Researcher: How does a small protein grip a site that combines an exposed strand, hydrophobic side chains and a loop bearing acidic residues? The target is a HAD-superfamily hydrolase from Clostridia, and the binder is a 68-residue minibinder.

Target sequence: MNVKAVVFDLDGTLIDSKKDIAMAANKTLSELGLHTLPEDTIASFIGYGGELFIKRCIGEKNIDKFEEAFKKFKENYSELCIIHTSLFPGVEEVLEFLKKRKINIALATNKMISLSKKILKHLEVEKYFSIMLGPEDVTNRKPHPEIIEILLQNLNVRPEETLYVGDSEIDVFCGKSAGVYTCAVTYGIGDIKSIIAADPDFIITDLTKLIILLS

Starting binder sequence: MEVLEMKRIPKPSGNEYIIVLYKLGENRYVATIYYRPADEPGIWKARLIRAKSPEELEEIKREVENLS

In silico complex, binder last:
């Protein structure tokens, strides 16, 4: 495997963000007079993008509140996104390894790219990324391969020279559809059985295993 | 694609396998074998084997169960 680019998902892969997301979601639910949800329930909704995330938080019977909920969530989360959010162990070590090997580093996320950049700048790792794309940059969100296809074009790399690293079946489906290598981490948000069933090429228990995998 | 079975197979050697058996269609089956050697903890690598029947899948599973 001759890897020239590594593409990362954000939530559950590089950043441990579920506490801040859940706090913003529950603040939004309370402001609308709706019942709050357990953090793990909210975390299970992460990955398909903000629209579906909010629809799942408010529930089908409250879908008439979607536009207000989405607006309030974006406001609340923009204030809360850097409170508890931290890098997973080993992320900076891996990014430095990739940089030293002159491997291109990219971000492909269903999270708003403006907030993604804010978080990564706050965590002092934005500087490692050659390109970062979010839902604002595509017509079709993950698991559709569009975001990866745009990254490949911009980086001038082939699918067989690219590794996509994520924490959920969404990432594995996206990478396989784009024809890139897929690596799933076990420490994130995604359900391990769903991840394995999506047929990733590699499964790793922490991000530092990429150093071994790519050596 | 329909997952038929998923089984974790740790070995006394410290090696570990995860086997996933899939049905893709009539007479189209796949076994994906994730292998983790004892000296590379925390990394599983996939190998795919195609099969034509559930009996061939069971044979592949038994072969993995007998590996060190």
């Amino acid at each position: 495997m001759n890897v020239k680019a590594v593409v990362f998902d954000l939530d559950g892969t590089l950043i441990d963000s579920k506490k801040d997301i859940a706090m913003a979601a529950n603040k939004t639910l309370s402001e609308l007079g709706l019942h709050t949800l357990p953090e793990d329930t909210i975390a299970s909704f992460i990955g398909y993008g903000g629209e579906l995330f909010i629809k799942r938080c408010i529930g089908e019977k409250n879908i008439d509140k979607f536009e207000e909920a989405f607006k309030k969530f974006k406001e609340n989360y923009s204030e809360l996104c850097i409170i508890h959010t931290s890098l997973f162990p080993g992320v900076e070590e891996v990014l430095e390894f990739l940089k030293k090997r002159k491997i291109n580093i990219a971000l492909a996320t269903n999270k708003m790219i403006s907030l993604s950049k804010k978080i990564l700048k706050h965590l002092e790792v934005e500087k490692y990324f050659s390109i970062m794309l979010g839902p604002e940059d595509v017509t079709n969100r993950k698991p559709h391969p569009e975001i990866i296809e745009i990254l490949l074009q911009n980086l001038n790399v082939r699918p067989e020279e690219t590794l996509y690293v994520g924490d959920s079946e969404i990432d594995v489906f996206c990478g396989k559809s784009a024809g890139v290598y897929t690596c799933a981490v076990t420490y994130g948000i995604g359900d391990i059985k769903s991840i394995i069933a999506a047929d990733p090429d590699f499964i790793i228990t922490d991000l530092t295993k990429l150093i071994i995998l790519l050596s | 694609m329909e997952v038929l079975e998923m089984k974790r197979i740790p070995k006394p050697s410290g090696n570990e396998y995860i086997i996933v058996l899939y049905k893709l269609g009539e007479n189209r089956y796949v076994a994906t074998i994730y292998y983790r050697p004892a000296d590379e903890p925390g990394i599983w690598k996939a190998r795919l084997i195609r099969a034509k029947s559930p009996e061939e899948l069971e044979e592949i599973k038994r072969e993995v169960e007998n590996l060190s």

Modeller: The binder's fourth strand and the loop before it form backbone hydrogen bonds with target Asp201, Ile203 and Thr205. Its other strands cover target Ile196 and Ala197, on a helix, and Asp199 and Pro200, in the following loop. These structures and all the outcomes are computed predictions, so real binding may differ. Each mutant is compared with the reference, the best design up to that point.

Researcher: Binder Met1, in the terminal loop, only grazes target Ala197. What does methionine 1 to leucine do?

Modeller: The mutant scores below the reference. It has no reliably predicted position on the target, so there are no new contacts to explain the drop.

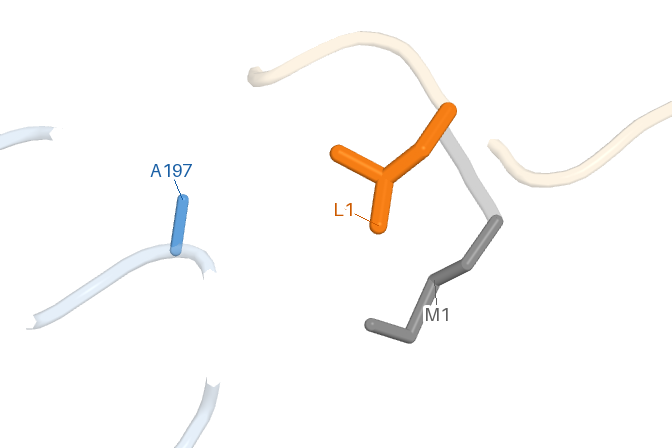
Methionine 1 to leucine near target Ala197, with the old side chain gray, the new one orange and target residues blue. Here and below, any dashes link polar atoms that lie close in one sampled model; only those that persist from model to model count as bonds in the text.

Researcher: And methionine 1 to valine, at the same light contact?

Modeller: It is also inferior by the score, and its placement is uncertain. Both replacements are branched and shorter, so methionine's reach or flexibility may matter. Met1 stays.

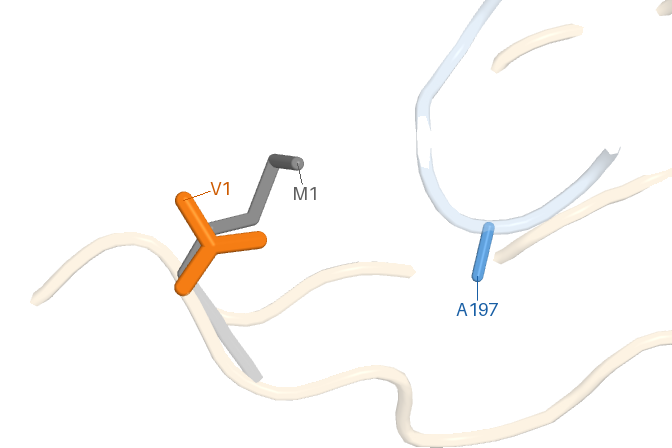
Methionine 1 to valine, laid onto the reference pose, with target Ala197.

Researcher: Leu48, on the binder's fourth strand, brushes target Asp199. How does leucine 48 to isoleucine fare?

Modeller: The edit is predicted to be tolerated, scoring about level with the reference, and is not carried forward. Ile48 makes no lasting target contact. Probably neither hydrocarbon side chain offers much to an aspartate.

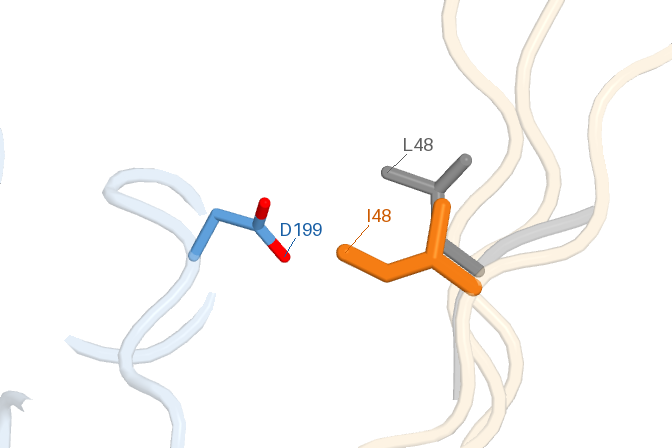
Leucine 48 to isoleucine beside target Asp199.

Researcher: Binder Gly42, in a loop, shares a backbone hydrogen bond with target Thr205. What about glycine 42 to leucine?

Modeller: That is predicted to be severely damaging, and no dependable complex emerges. Glycine allows backbone angles and close approaches that other residues resist, so leucine may distort or crowd the start of the strand pairing.

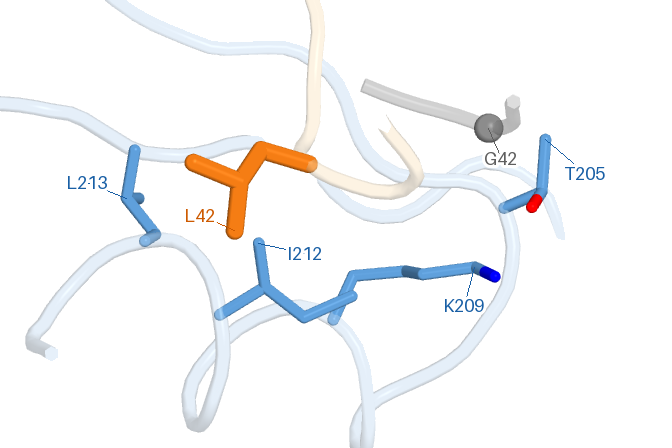
Glycine 42 to leucine, laid onto the reference pose, with target Thr205, Lys209, Ile212 and Leu213.

Researcher: Val20, on the binder's second strand, has only marginal contact with target Ile196. What comes of valine 20 to isoleucine?

Modeller: It scores far below the reference, and the binder cannot be placed with confidence. So faint a contact does not explain the loss, though there may be no room for an extra carbon.

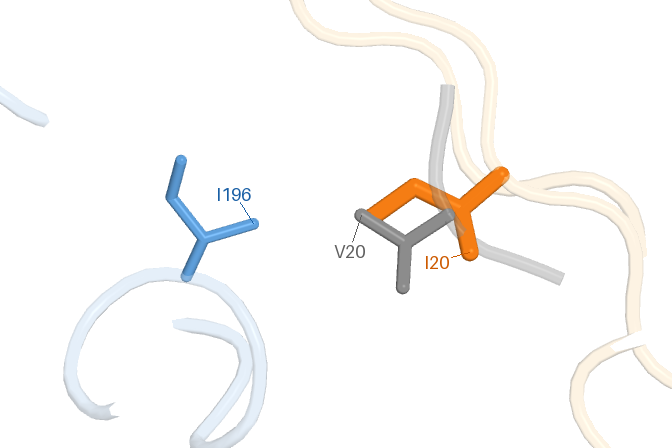
Valine 20 to isoleucine next to target Ile196.

Researcher: Met6, on the binder's first strand, rests against target Ile196 and Ala197. How does methionine 6 to valine compare?

Modeller: By the score it is greatly inferior, with no clear bound arrangement. Valine suits a strand, but it is probably too short to reach the helix as methionine does.

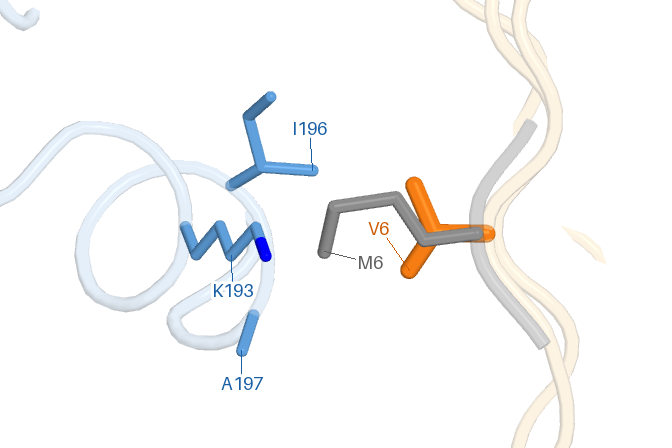
Methionine 6 to valine with target Lys193, Ile196 and Ala197.

Researcher: Back at binder Val20, on the fringe of target Ile196, what does valine 20 to tryptophan give?

Modeller: The edit is predicted to be highly damaging, and the docking is uncertain. Both a small and a large increase in size fare badly here, which suggests a tightly confined position.

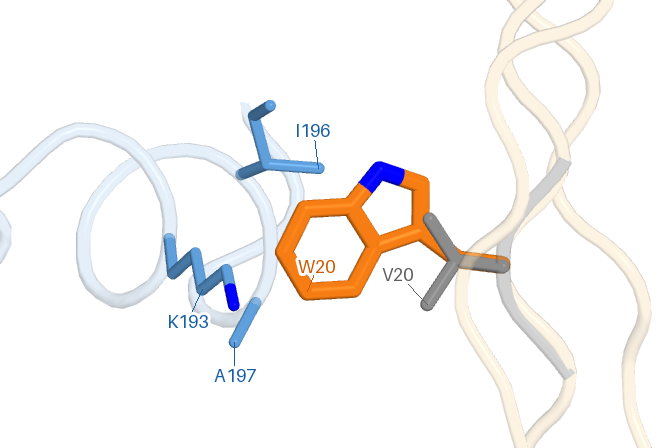
Valine 20 to tryptophan, laid onto the reference pose, with target Lys193, Ile196 and Ala197.

Researcher: Tyr34, on the binder's third strand, hydrogen-bonds to target Asp199 and the backbone of Pro200, and lies against Pro200 and Ile203. What about tyrosine 34 to phenylalanine?

Modeller: This mutant scores far below the reference and yields no trustworthy pose. Phenylalanine keeps the ring and lacks only the hydroxyl, so that group's hydrogen bonding likely helps anchor the binder on the target loop.

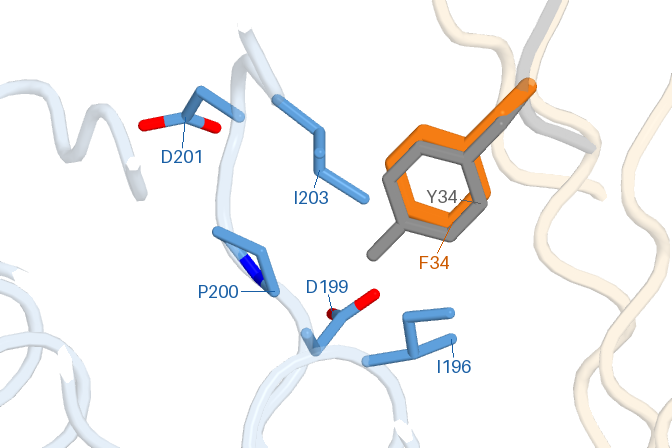
Tyrosine 34 to phenylalanine, laid onto the reference pose, with target Asp199, Pro200 and Ile203.

Researcher: Lys45, on the binder's fourth strand, leans on target Phe202. What does lysine 45 to arginine do?

Modeller: It scores far above the reference and takes its place. Arg45 still lies against Phe202, and binder Ile43 gains a contact with target Leu213. Arginine's flat, charged guanidinium group may suit the aromatic ring better and settle the strand more snugly.

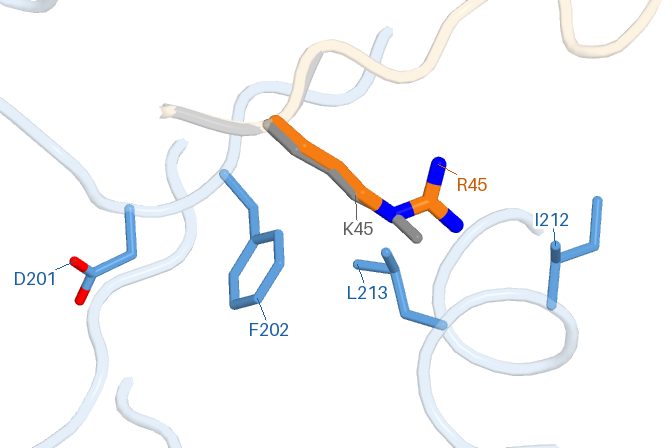
Lysine 45 to arginine with target Asp201, Phe202, Ile212 and Leu213.

Researcher: In this reference, Val3 on the binder's first strand sits against target Ala197. How does valine 3 to tryptophan fare?

Modeller: It is much inferior by the score. Trp3 only skims Ala197, and other contacts disappear: binder Met6 with target Ala197, binder Ile18 with target Ile196, and binder Tyr22 with target Asp199. The bulky ring seems to lift this side of the sheet away.

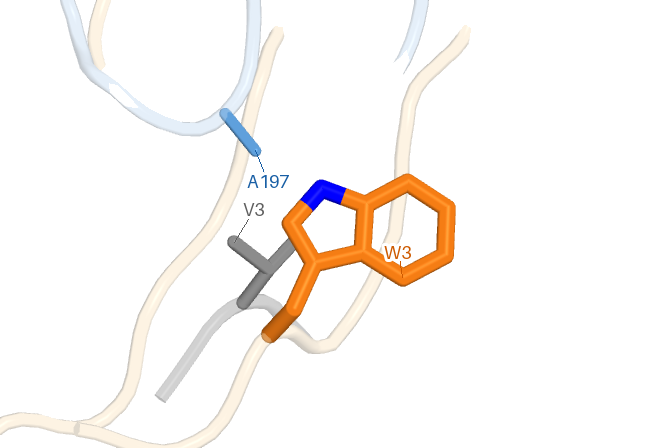
Valine 3 to tryptophan beside target Ala197.

Researcher: Binder Pro41, in the loop before the fourth strand, hydrogen-bonds through its backbone to target Lys209. What comes of proline 41 to aspartate?

Modeller: The edit is predicted to be advantageous, and joins Arg45 in the reference. Asp41 keeps the same backbone bond, so the contacts do not explain the gain. A freer loop, or a negative charge in the lysine's general vicinity, might contribute.

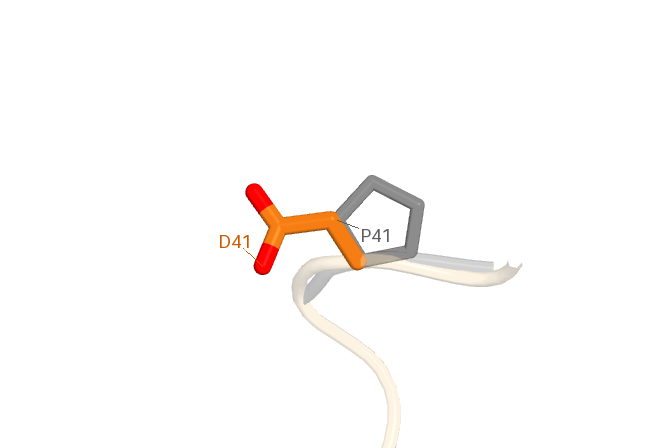
Proline 41 to aspartate, with no target residue near enough to be drawn.

Researcher: With binder Arg45 resting on target Phe202, what does arginine 45 to methionine give?

Modeller: The mutant falls far below the reference in score. Met45 still touches Phe202, so contact alone appears insufficient. Lysine and arginine both carry a positive charge, which may favor the ring's face or nearby target Asp201, and methionine has none. Arg45 stays.

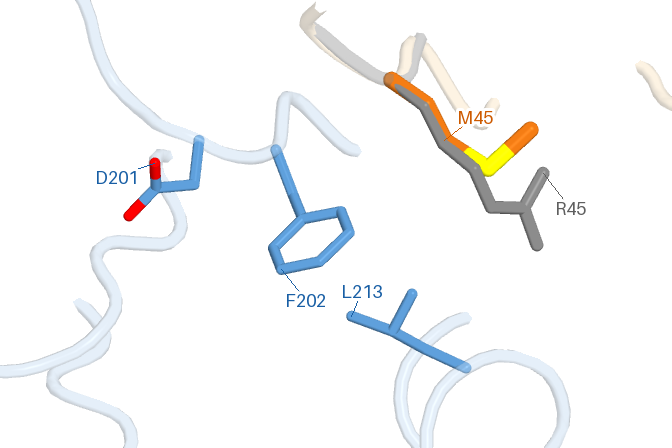
Arginine 45 to methionine with target Asp201, Phe202 and Leu213.

Researcher: Binder Tyr34 now bonds to the backbone of target Pro200 and contacts Pro200 and Ile203. How does tyrosine 34 to valine compare?

Modeller: It is predicted to be very damaging, leaving the binder's position unresolved. Valine removes both ring and hydroxyl. Together with the phenylalanine mutant, this suggests a need for a hydrogen-bonding group held at tyrosine's reach.

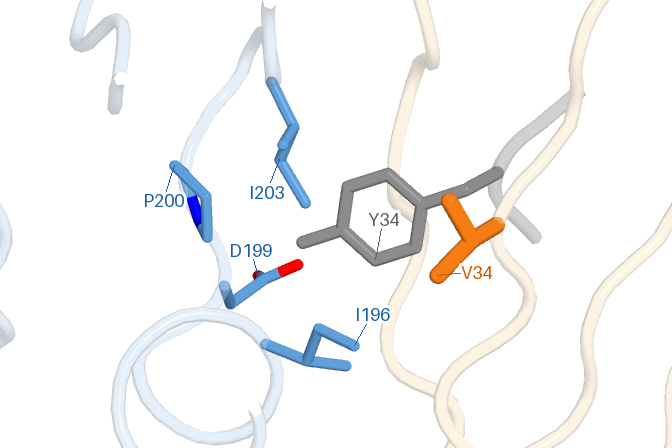
Tyrosine 34 to valine with target Ile196, Asp199, Pro200 and Ile203.

Researcher: Binder Leu48 still just brushes target Asp199. What about leucine 48 to arginine?

Modeller: That mutant is far superior by the score and becomes the reference, keeping Asp41 and Arg45. Arg48 forms salt bridges with target Asp199 and Asp201, lies along Asp199, and hydrogen-bonds to the backbones of Asp199 and Pro200. A long cationic donor can engage this acidic loop as leucine and isoleucine cannot, which apparently outweighs the like charge of nearby target Lys176.

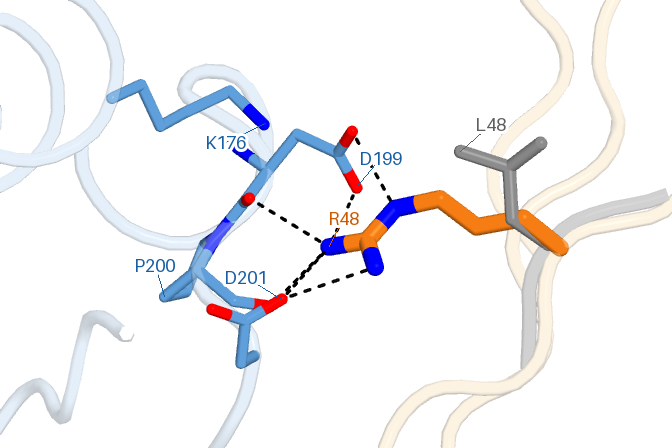
Leucine 48 to arginine with target Lys176, Asp199, Pro200 and Asp201.

Researcher: Binder Met6 still covers target Ile196 and Ala197. What does methionine 6 to valine do in this background?

Modeller: It scores below the reference, so Met6 stays. Val6 hardly reaches Ile196, and binder Ile18 loses its contact with that residue, again suggesting that valine is too short. The penalty is smaller than before, perhaps because the retained edits together steady the complex.

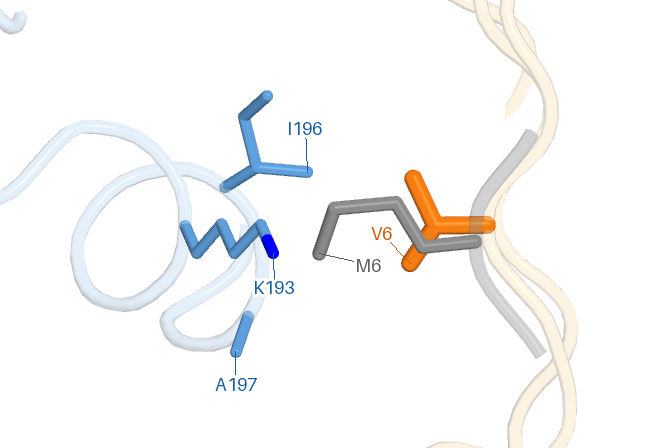
Methionine 6 to valine near target Lys193, Ile196 and Ala197.

Researcher: Binder Glu40, in a loop, lies against target Ile212. How does glutamate 40 to aspartate fare?

Modeller: The edit is predicted to be damaging and is not kept. Asp40 has no persistent target contact. The charge is unchanged, so glutamate's extra methylene probably supplies the reach to Ile212.

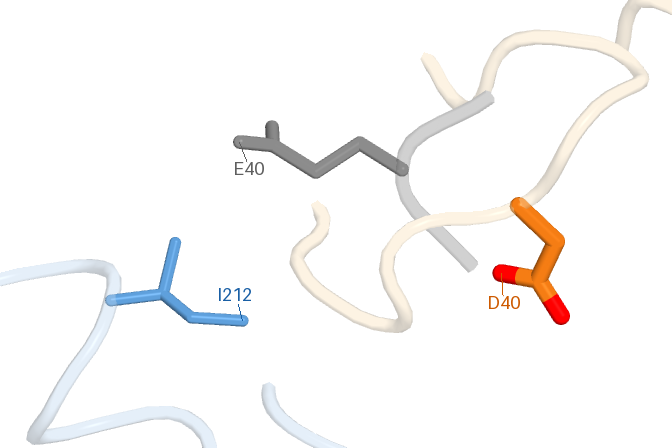
Glutamate 40 to aspartate beside target Ile212.

Researcher: Which design is best overall?

Modeller: The one combining proline 41 to aspartate, lysine 45 to arginine and leucine 48 to arginine. It scores far above the start, and its interface is confidently predicted.

Its sequence: MEVLEMKRIPKPSGNEYIIVLYKLGENRYVATIYYRPADEDGIWRARRIRAKSPEELEEIKREVENLS

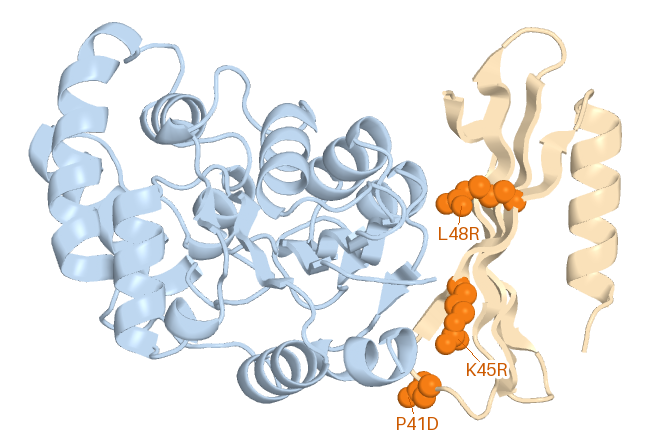
The whole final complex, with the target pale blue, the binder pale orange and side chains that differ from the start as orange spheres.

Researcher: What does this target want from a binder?

Modeller: The predictions favor backbone pairing of binder Gly42, Trp44 and Ala46 with target Thr205, Ile203 and Asp201, with glycine kept at 42. Alongside, binder Ile43 sits among target Ile204, Lys209, Ile212 and Leu213. In the binder's loop, they favor glutamate's length at 40 and aspartate over proline at 41.

They also favor arginine at binder position 45, against target Phe202, and at 48, facing target Asp199 and Asp201. Binder Tyr34 appears to need its hydroxyl at that same loop, where binder Thr32 also forms a hydrogen bond. Over the target helix, the preference is for long, flexible methionine at binder positions 1 and 6 and compact valine at 3 and 20.

What they disfavor is added bulk at 3, 20 or 42, shorter side chains at 1, 6 or 40, and loss of the hydroxyl at 34 or the charge at 45.